Interviewer: The target is 3-dehydroquinate dehydratase from Brachyspira.

Target sequence: MIKVKNLNIGDGVPKICIPVIEKHKKDVIKYIKDIDKLPIDLIEWRADFYEDSDNNIEEISKEIKKCTSKPIIFTLRSVKEGGNLNIKSNTYDSMINIYKTIIDKKLFSIIDIELLTIKENDIKELIKLSKKENIKTILSNHDFNKTPNKLEIIHRIKKMIKLKADIAKVAYTPKKQKDVLTLLELHNEINNIPLITISMGEEGVITRLFYSVITFASAKRASAPGQIEATKLKYMIDNIYKN

Starting binder sequence: MFKEMKKRLEKRIEEFEEEAGDDGDVKEKLMKKLLKALLKVVEEIDGDEDKYNKALDEFVDAVEELEDNDN

Co-folded model of the target and the binder:
């Protein structure tokens, strides 16, 4: 179990997180203020969608922090793992420096670091710096095309544990029913780290309701199958986990 | 693992069925329907693929019905 501000992650009830994907500063701020009113536990800023070149990351991060008292996950999601950040040799160091600025200035409570994108020595340094500043770390891996075999997934999670992440995250696309089952079964195999498991799409919806320490929701009513609107998700979780 | 999920859902469904007044508001009736559909999904996750997909369709319909009736 991990405590972030007043939130207990891994206490047996999935925590509800809304990702923020707005491209422009005014829209990011407005959306965070709107979703702050919803019965959610935390917010993820998908900063890989952010396009305003006129503002440095530190300045907008300070404005975001003022919008809510809820924990915020800072995320730069690579194109390879389903996001918008195109990582090239000339942008890798800039990305690392952004993470270091977030940590050094204590701008957010949680950071998401991609296991297979960030060099192992840089992961070690970012986690060391994060622990010094009391910032929790997620090590994550995503595949929007398939679900790796179970042994490979376990290997990746064990590496996240060895690197001393606070939370492990895996999100994969099911190609068959067994792939959904694989994600659920990880919670029998891995018991020594708070674990986020997502089998994406409508087929994997059960993984958004059971065992994952954080579950991601939308505020939009016409969400794709597999994502549930946050107020409905809260009502469902309350009724599944009551008592 | 799946036995625990089933027992949790069965308990919640039973509690809805045992409540006095049995007319329940619309939102409670929809939640009971949703929990029953979710139980079918849990029952079929390690079984027949056609039955699993049918259970998923029923669950998605129940979620949509709940969304349509929320303020």
């Amino acid at each position: 179990m991990i405590k972030v501000k007043n939130l207990n992650i891994g206490d047996g009830v999935p925590k509800i997180c809304i990702p923020v994907i707005e491209k422009h500063k005014k829209d990011v701020i407005k959306y965070i203020k709107d979703i702050d009113k919803l019965p959610i536990d935390l917010i993820e800023w998908r900063a890989d969608f952010y396009e305003d070149s006129d503002n440095n990351i530190e300045e907008i991060s300070k404005e975001i922090k003022k919008c809510t008292s809820k924990p915020i996950i800072f995320t730069l999601r690579s194109v390879k793992e389903g996001g918008n950040l195109n990582i090239k040799s000339n942008t890798y160091d800039s990305m690392i420096n952004i993470y270091k600025t977030i940590i050094d200035k204590k701008l957010f409570s949680i950071i998401d670091i991609e296991l297979l994108t960030i060099k192992e020595n840089d992961i070690k340094e970012l986690i060391k710096l994060s622990k010094k500043e009391n910032i929790k770390t997620i090590l994550s891996n995503h595949d929007f095309n398939k679900t790796p075999n179970k042994l490979e997934i376990i290997h990746r999670i064990k590496k996240m544990i060895k690197l001393k992440a606070d939370i492990a995250k895996v999100a994969y696309t099911p190609k068959k029913q067994k792939d959904v089952l694989t994600l659920l079964e990880l919670h029998n195999e891995i018991n020594n780290i708070p674990l986020i498991t997502i089998s994406m799409g409508e087929e994997g919806v059960i993984t958004r309701l059971f065992y994952s320490v954080i579950t991601f929701a939308s505020a939009k009513r016409a969400s794709a199958p597999g994502q549930i609107e946050a107020t409905k998700l809260k009502y469902m979780i309350d009724n599944i986990y009551k008592n | 693992m799946f036995k625990e999920m089933k027992k949790r859902l069965e308990k919640r469904i039973e509690e809805f069925e045992e409540e006095a007044g049995d007319d329940g508001d619309v939102k409670e009736k929809l939640m009971k329907k949703l929990l029953k559909a979710l139980l079918k999904v849990v029952e079929e996750i390690d079984g027949d693929e056609d039955k699993y997909n049918k259970a998923l369709d029923e669950f998605v319909d129940a979620v949509e019905e709940l969304e349509d009736n929320d303020n």

Designer: All structures and effects on binding here are computed with a model, not measured.

Interviewer: The first trial puts E4D+M5R+L34K into the starting binder. What happens?

Designer: The modelled interface deteriorates sharply. In helix 1, R5 still lies against target F210 and Y211, while D4 loses a faint contact with Y211. In helix 2, K34 only grazes target M236, where leucine rested. Placing charges against hydrophobic surface probably costs something, though the substitutions cannot be separated. The start remains the working design.

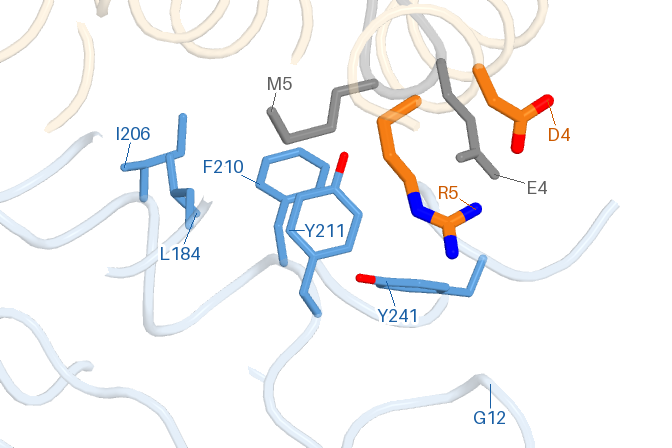
M5R and E4D near target F210 and Y211, with old side chains gray, new ones orange and target residues blue. Throughout, dashed lines are the polar contacts of just the one model drawn; some don't hold up in repeat predictions, and the text doesn't count them.

Interviewer: What about E14K+F16I+E67Q?

Designer: It is predicted to be neutral and is not kept. Binder position 14 stays off the target, 16 still brushes target N239, and Q67 in helix 3 meets target K232 as glutamate did.

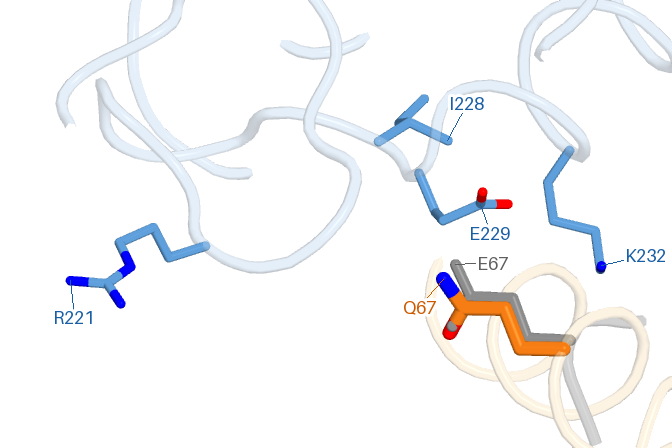
E67Q beside target I228, E229 and K232.

Interviewer: And R8K+F16Y+E67D?

Designer: The modelled interface holds level, so nothing is carried forward. K8 keeps arginine's contacts with target I240 and Y241, Y16 hydrogen-bonds to target N239, and D67 forms a salt bridge with target K232. Binder R12 loses its side-chain bond to N239, however, and the new polar contacts bring no net gain.

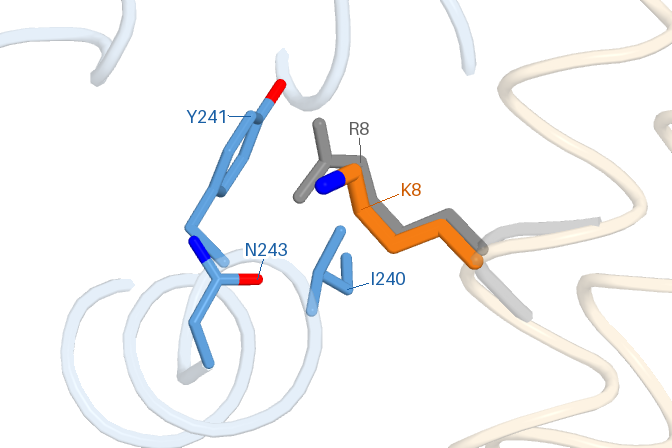
R8K beside target I240 and Y241.

Interviewer: How does E15D+M31F+F59M fare?

Designer: It underperforms badly in silico. Position 15 is off the interface, F31 still meets target Y235, M236 and N239, and M59 still meets target V205. Elsewhere, binder L38 loses target F210 and I240, and binder R12 loses a bond to N239. The reshaped side chains may disturb how the helices sit.

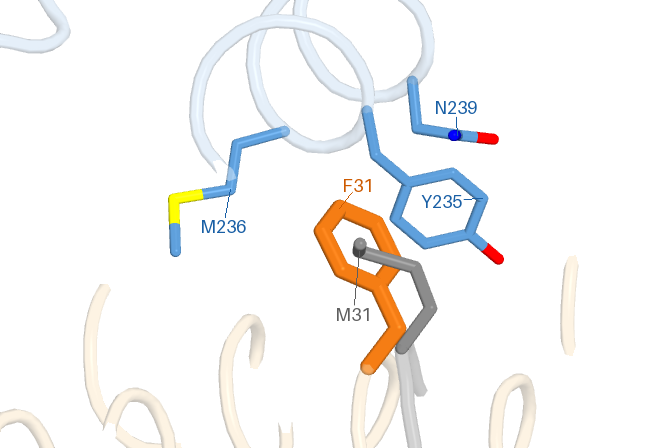
M31F beside target Y235, M236 and N239.

Interviewer: What does L9V+R12N+L66F do?

Designer: It is predicted to weaken binding greatly. The shorter V9 hardly reaches target F210. N12 keeps a bond to the backbone of target N239 but loses the side-chain bond and the contact with target K242. F66 retains leucine's neighbours, target K232 and Y235. Lost reach along helix 1 is a plausible cause.

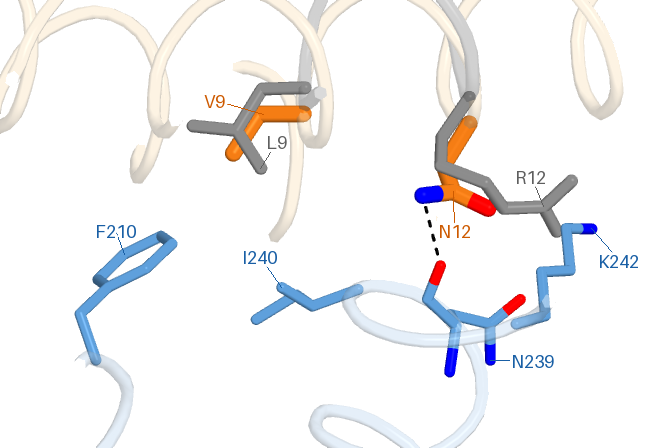
R12N and L9V near target F210, N239 and K242.

Interviewer: Where does K27Q+V41L+V63A lead?

Designer: The modelled interface improves, and this becomes the working design. Q27 loosens its hold on target Y235, and L41 only skims target V205 and I206. A63 trades contact with target M236 for a backbone hydrogen bond to target K232, while binder N69 reaches target T231. A smaller residue at 63 may let helix 3 settle differently, but no substitution can be credited alone.

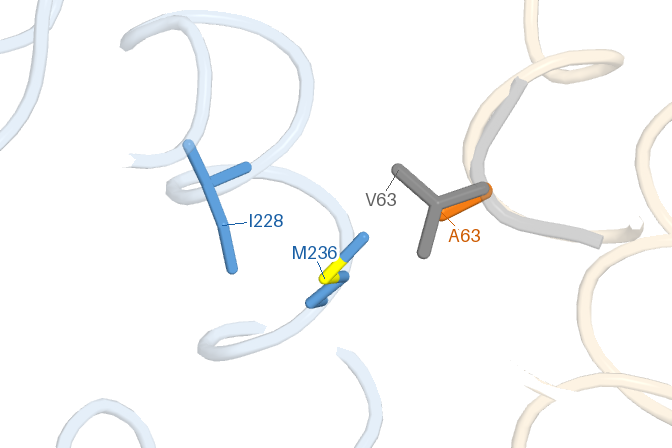
V63A near target I228 and M236.

Interviewer: On that design, what about F16V+V42I+L66F?

Designer: The predicted effect is neutral, and the working design stands. V16 loses target N239, and I42 in helix 2 moves from target I206 to F210, exchanging hydrophobic partners. F66 stays against target K232 and Y235, without leucine's backbone bond to K232.

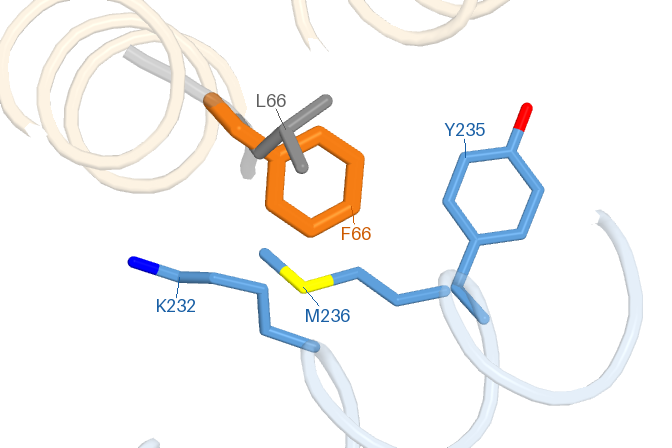
L66F beside target K232, Y235 and M236.

Interviewer: And F2Q+I45L+N69S?

Designer: It performs on a par in silico and is set aside. Near the binder's N terminus, Q2 keeps target L181 but loses L184. L45 picks up target L184 and I206 while giving up a backbone bond to target Q177, and S69 lets go of target T231. Gains and losses may cancel.

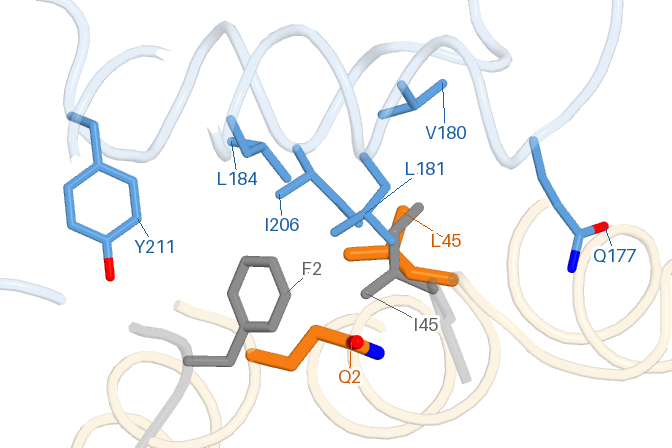
I45L and F2Q near target V180, L181, L184 and I206.

Interviewer: What comes of L41R+D46E+L66F?

Designer: It is predicted to be severely deleterious, and the model cannot place the binder reliably, so there are no new contacts to read. Previously, L41 lay near target V205 and I206, and D46, in a loop, touched target L181. Since L66F was just tolerated in other company, arginine facing hydrophobic surface is a reasonable suspect, though D46E is not cleared.

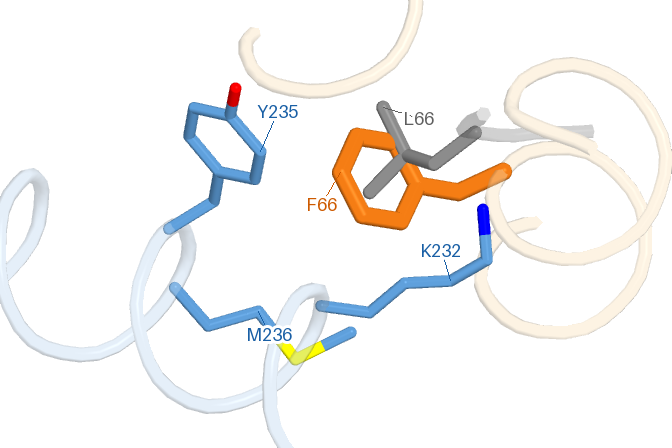
L66F with target K232, Y235 and M236.

Interviewer: How about R8Y+L66W+D68V?

Designer: This combination underperforms in silico. Y8 bonds to the backbone of target I240 but loses Y241. V68 removes a negative charge near target E229, which ought to help. W66 still meets target K232 and Y235, yet the backbone bonds from binder positions 63 and 66 to K232 disappear. Tryptophan's bulk may displace the end of helix 3.

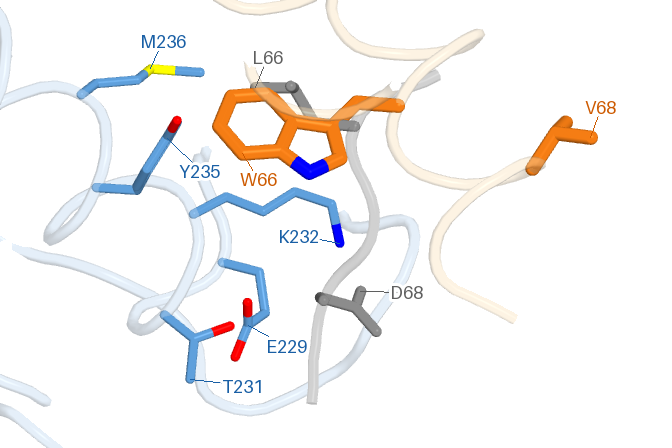
L66W and D68V near target E229, K232 and Y235.

Interviewer: What happens with M1S+Y52F+E67A?

Designer: It is predicted to strengthen binding and becomes the working design. S1 keeps the backbone bond to target Y211 but sheds methionine's other contacts. F52, lacking the hydroxyl, leaves target Q177 and the bond to E203 for L181, a suitable hydrophobic partner. A67 lightly touches target I228, K232 and M236. The whole binder shifts: its F2 reaches target N188, its E19 forms a salt bridge with target K242, and its Q27 bonds to K232. The benefit may come from this new seating as a whole.

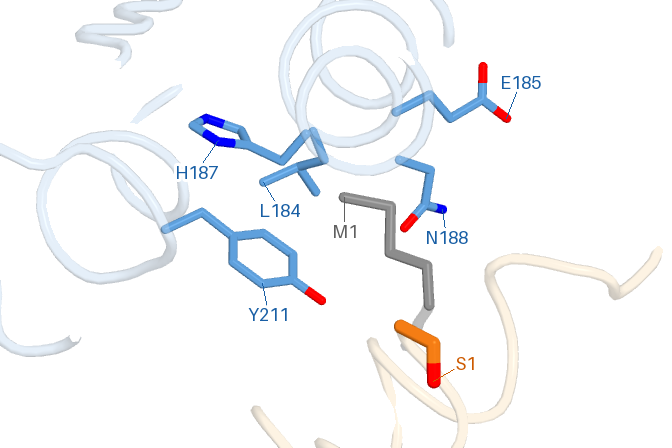
M1S near target L184, N188 and Y211.

Interviewer: From there, what does F2I+L38N+N71D do?

Designer: The modelled interface deteriorates. F2 covered target L184, E185, N188 and Y211, whereas I2 just brushes N188 and Y211, and binder S1 loses its backbone bond. N38 keeps target F210 but loses I240, putting a polar amide on hydrophobic surface. Position 71 stays clear of the target, so the other substitutions are likelier causes.

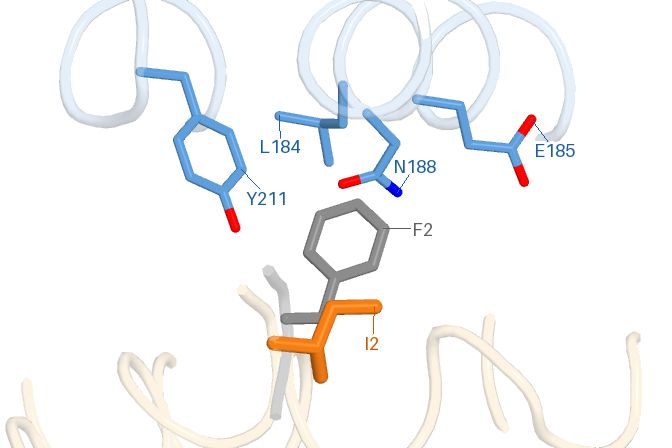
F2I beside target L184, E185, N188 and Y211.

Interviewer: And Q27R+E64K+A67Q?

Designer: Predicted binding is about unchanged, so it is not adopted. R27 keeps target Y235 but loses the bond to target K232, while Q67 gains a backbone bond there and contacts target I228. K64 removes a like-charge pairing with target E202 but scarcely reaches that residue.

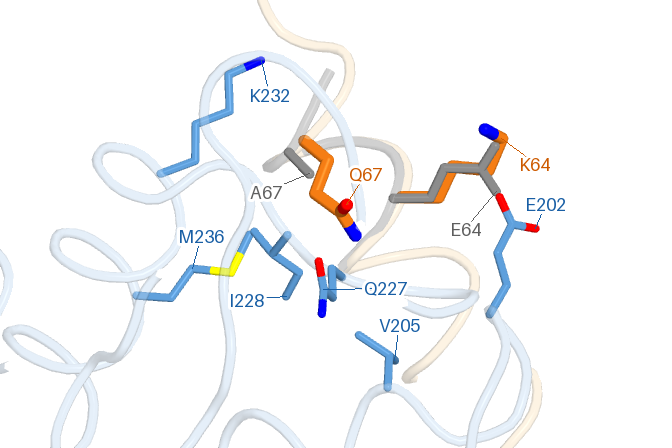
A67Q and E64K near target E202, I228 and K232.

Interviewer: What about R8H+L56Q+F59L?

Designer: It is predicted to be neutral, leaving the working design as it is. H8 preserves the bond to the backbone of target I240. In helix 3, Q56 gives up target V180 but bonds to the backbone of target E203. L59 keeps target V205 and I206 while losing L209, so an aromatic ring seems dispensable there.

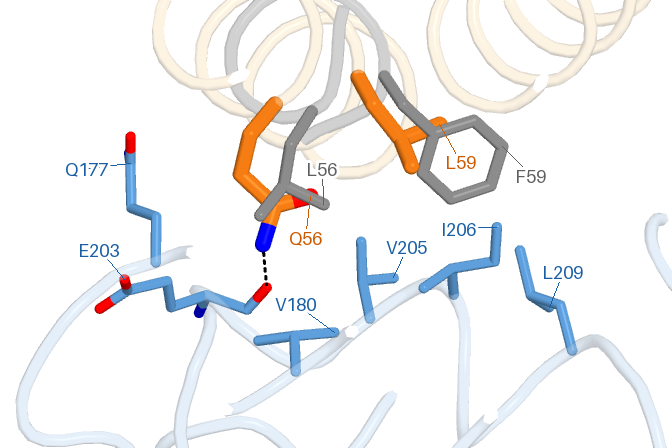
L56Q and F59L near target V180, E203, V205 and I206.

Interviewer: How does L56F+D57S+F59W compare?

Designer: The modelled interface deteriorates greatly. F56 moves from target Q177 and V180 to the acidic E202 and E203. S57 loses aspartate's hydrogen bond to Q177, and W59 keeps target V205 but loses I206 and L209. Larger rings touching less hydrophobic surface suggest that helix 3 no longer fits.

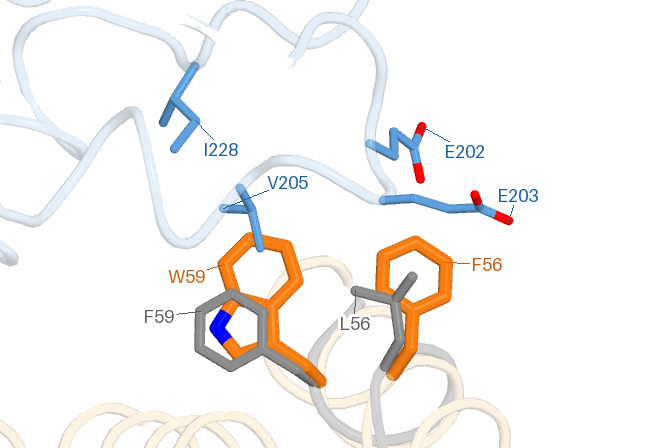
L56F and F59W near target E202, E203 and V205, with the old binder laid onto the new pose.

Interviewer: What is the result of R12Y+F16L+L56A?

Designer: It is predicted to be strongly deleterious, with no dependable binding arrangement. R12 had bonded to both backbone and side chain of target N239, F16 lay against N239, and L56 met target Q177 and V180. Position 16 has tolerated several residues, whereas both replacements of R12 accompany large setbacks. That points toward arginine, although shrinking L56 could contribute.

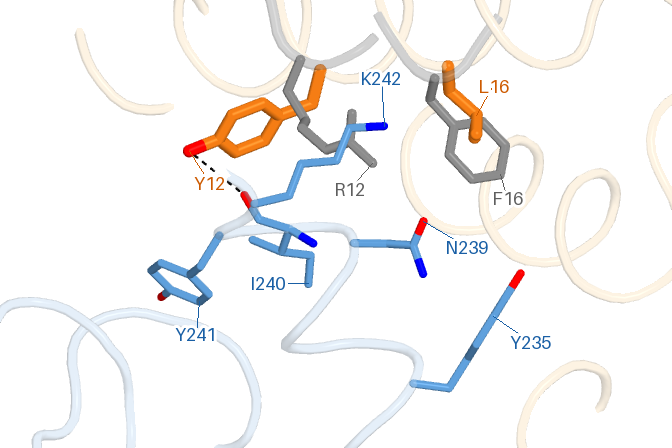
R12Y and F16L near target N239, I240 and K242.

Interviewer: And S1M+F16I+N53D?

Designer: Binding is predicted to weaken. M1 regains its side-chain contacts with target L184, N188 and Y211, but I16 only grazes target N239, and D53 loses all of asparagine's hold on target Q177, hydrogen bonds included. The binder shifts, and its E19 and Q27 lose their links to target K242 and K232. Either reversing M1S or losing Q177 could be responsible.

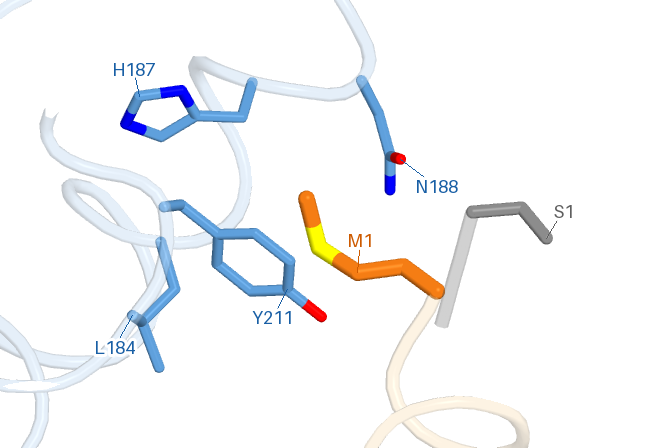
S1M near target L184, N188 and Y211.

Interviewer: What about E28R+L41V+F52G?

Designer: The modelled interface is about as good as before, and the substitutions are not kept. R28 remains marginal to target Y235, and V41 meets target I206 as leucine did. G52 nearly loses target L181, but binder L56 reaches it instead, which may compensate.

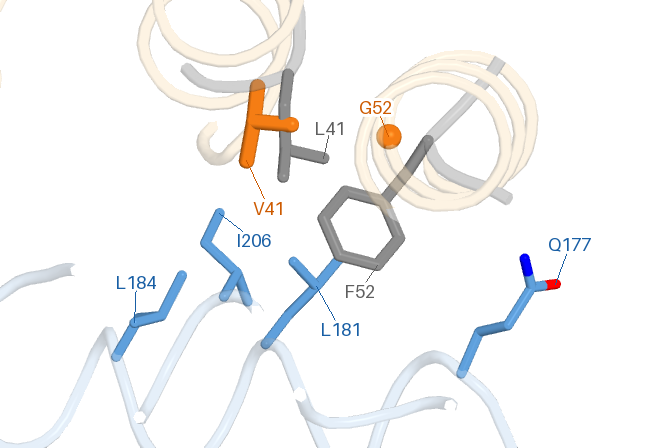
L41V and F52G near target L181, L184 and I206.

Interviewer: Which design is best overall?

Designer: The working design, carrying K27Q+V41L+V63A and M1S+Y52F+E67A. It outperforms the start in silico, and its interface is predicted with confidence.

Final sequence: SFKEMKKRLEKRIEEFEEEAGDDGDVQEKLMKKLLKALLKLVEEIDGDEDKFNKALDEFVDAAEELADNDN

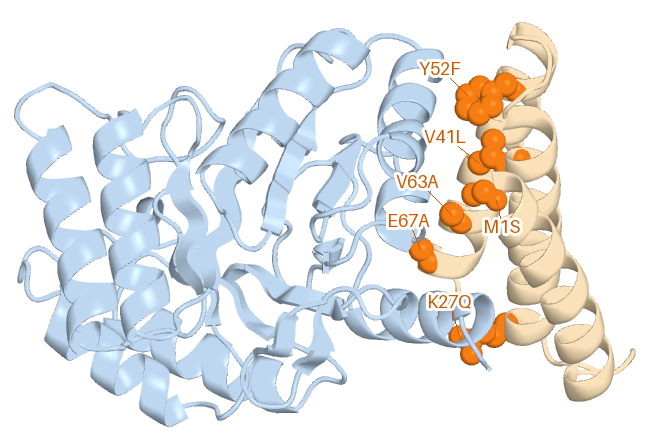
The final complex, with the target pale blue, the binder pale orange and side chains that differ from the start as orange spheres.

Interviewer: What does this target want from a binder?

Designer: The predictions favor a hydrophobic centre with polar anchors around it, though every trial combines substitutions, so single-position preferences are inferences. Binder M5, M31, L34, L35, L38, L41 and V42 cover target I206, F210, M236 and I240. Binder F59 lies on target V205, I206 and L209, and leucine also appears acceptable at 59. Binder I45 and F52 meet target L181, although the ring at 52 seems optional.

Around the edges, the predictions favor arginine at binder 12 for target N239, and N53 and D57 to hydrogen-bond with target Q177. The best design also has small residues at 1, 63 and 67, with F2 spread over target L184 and Y211. Binder positions 16 and 67 accept varied side chains.

The predictions argue against charged or polar residues at binder 5, 34, 38 and 41, against replacing R12, and against oversized rings along helix 3, such as phenylalanine at 56 or tryptophan at 59 or 66. An added salt bridge or hydrogen bond is no guarantee of a better modelled interface.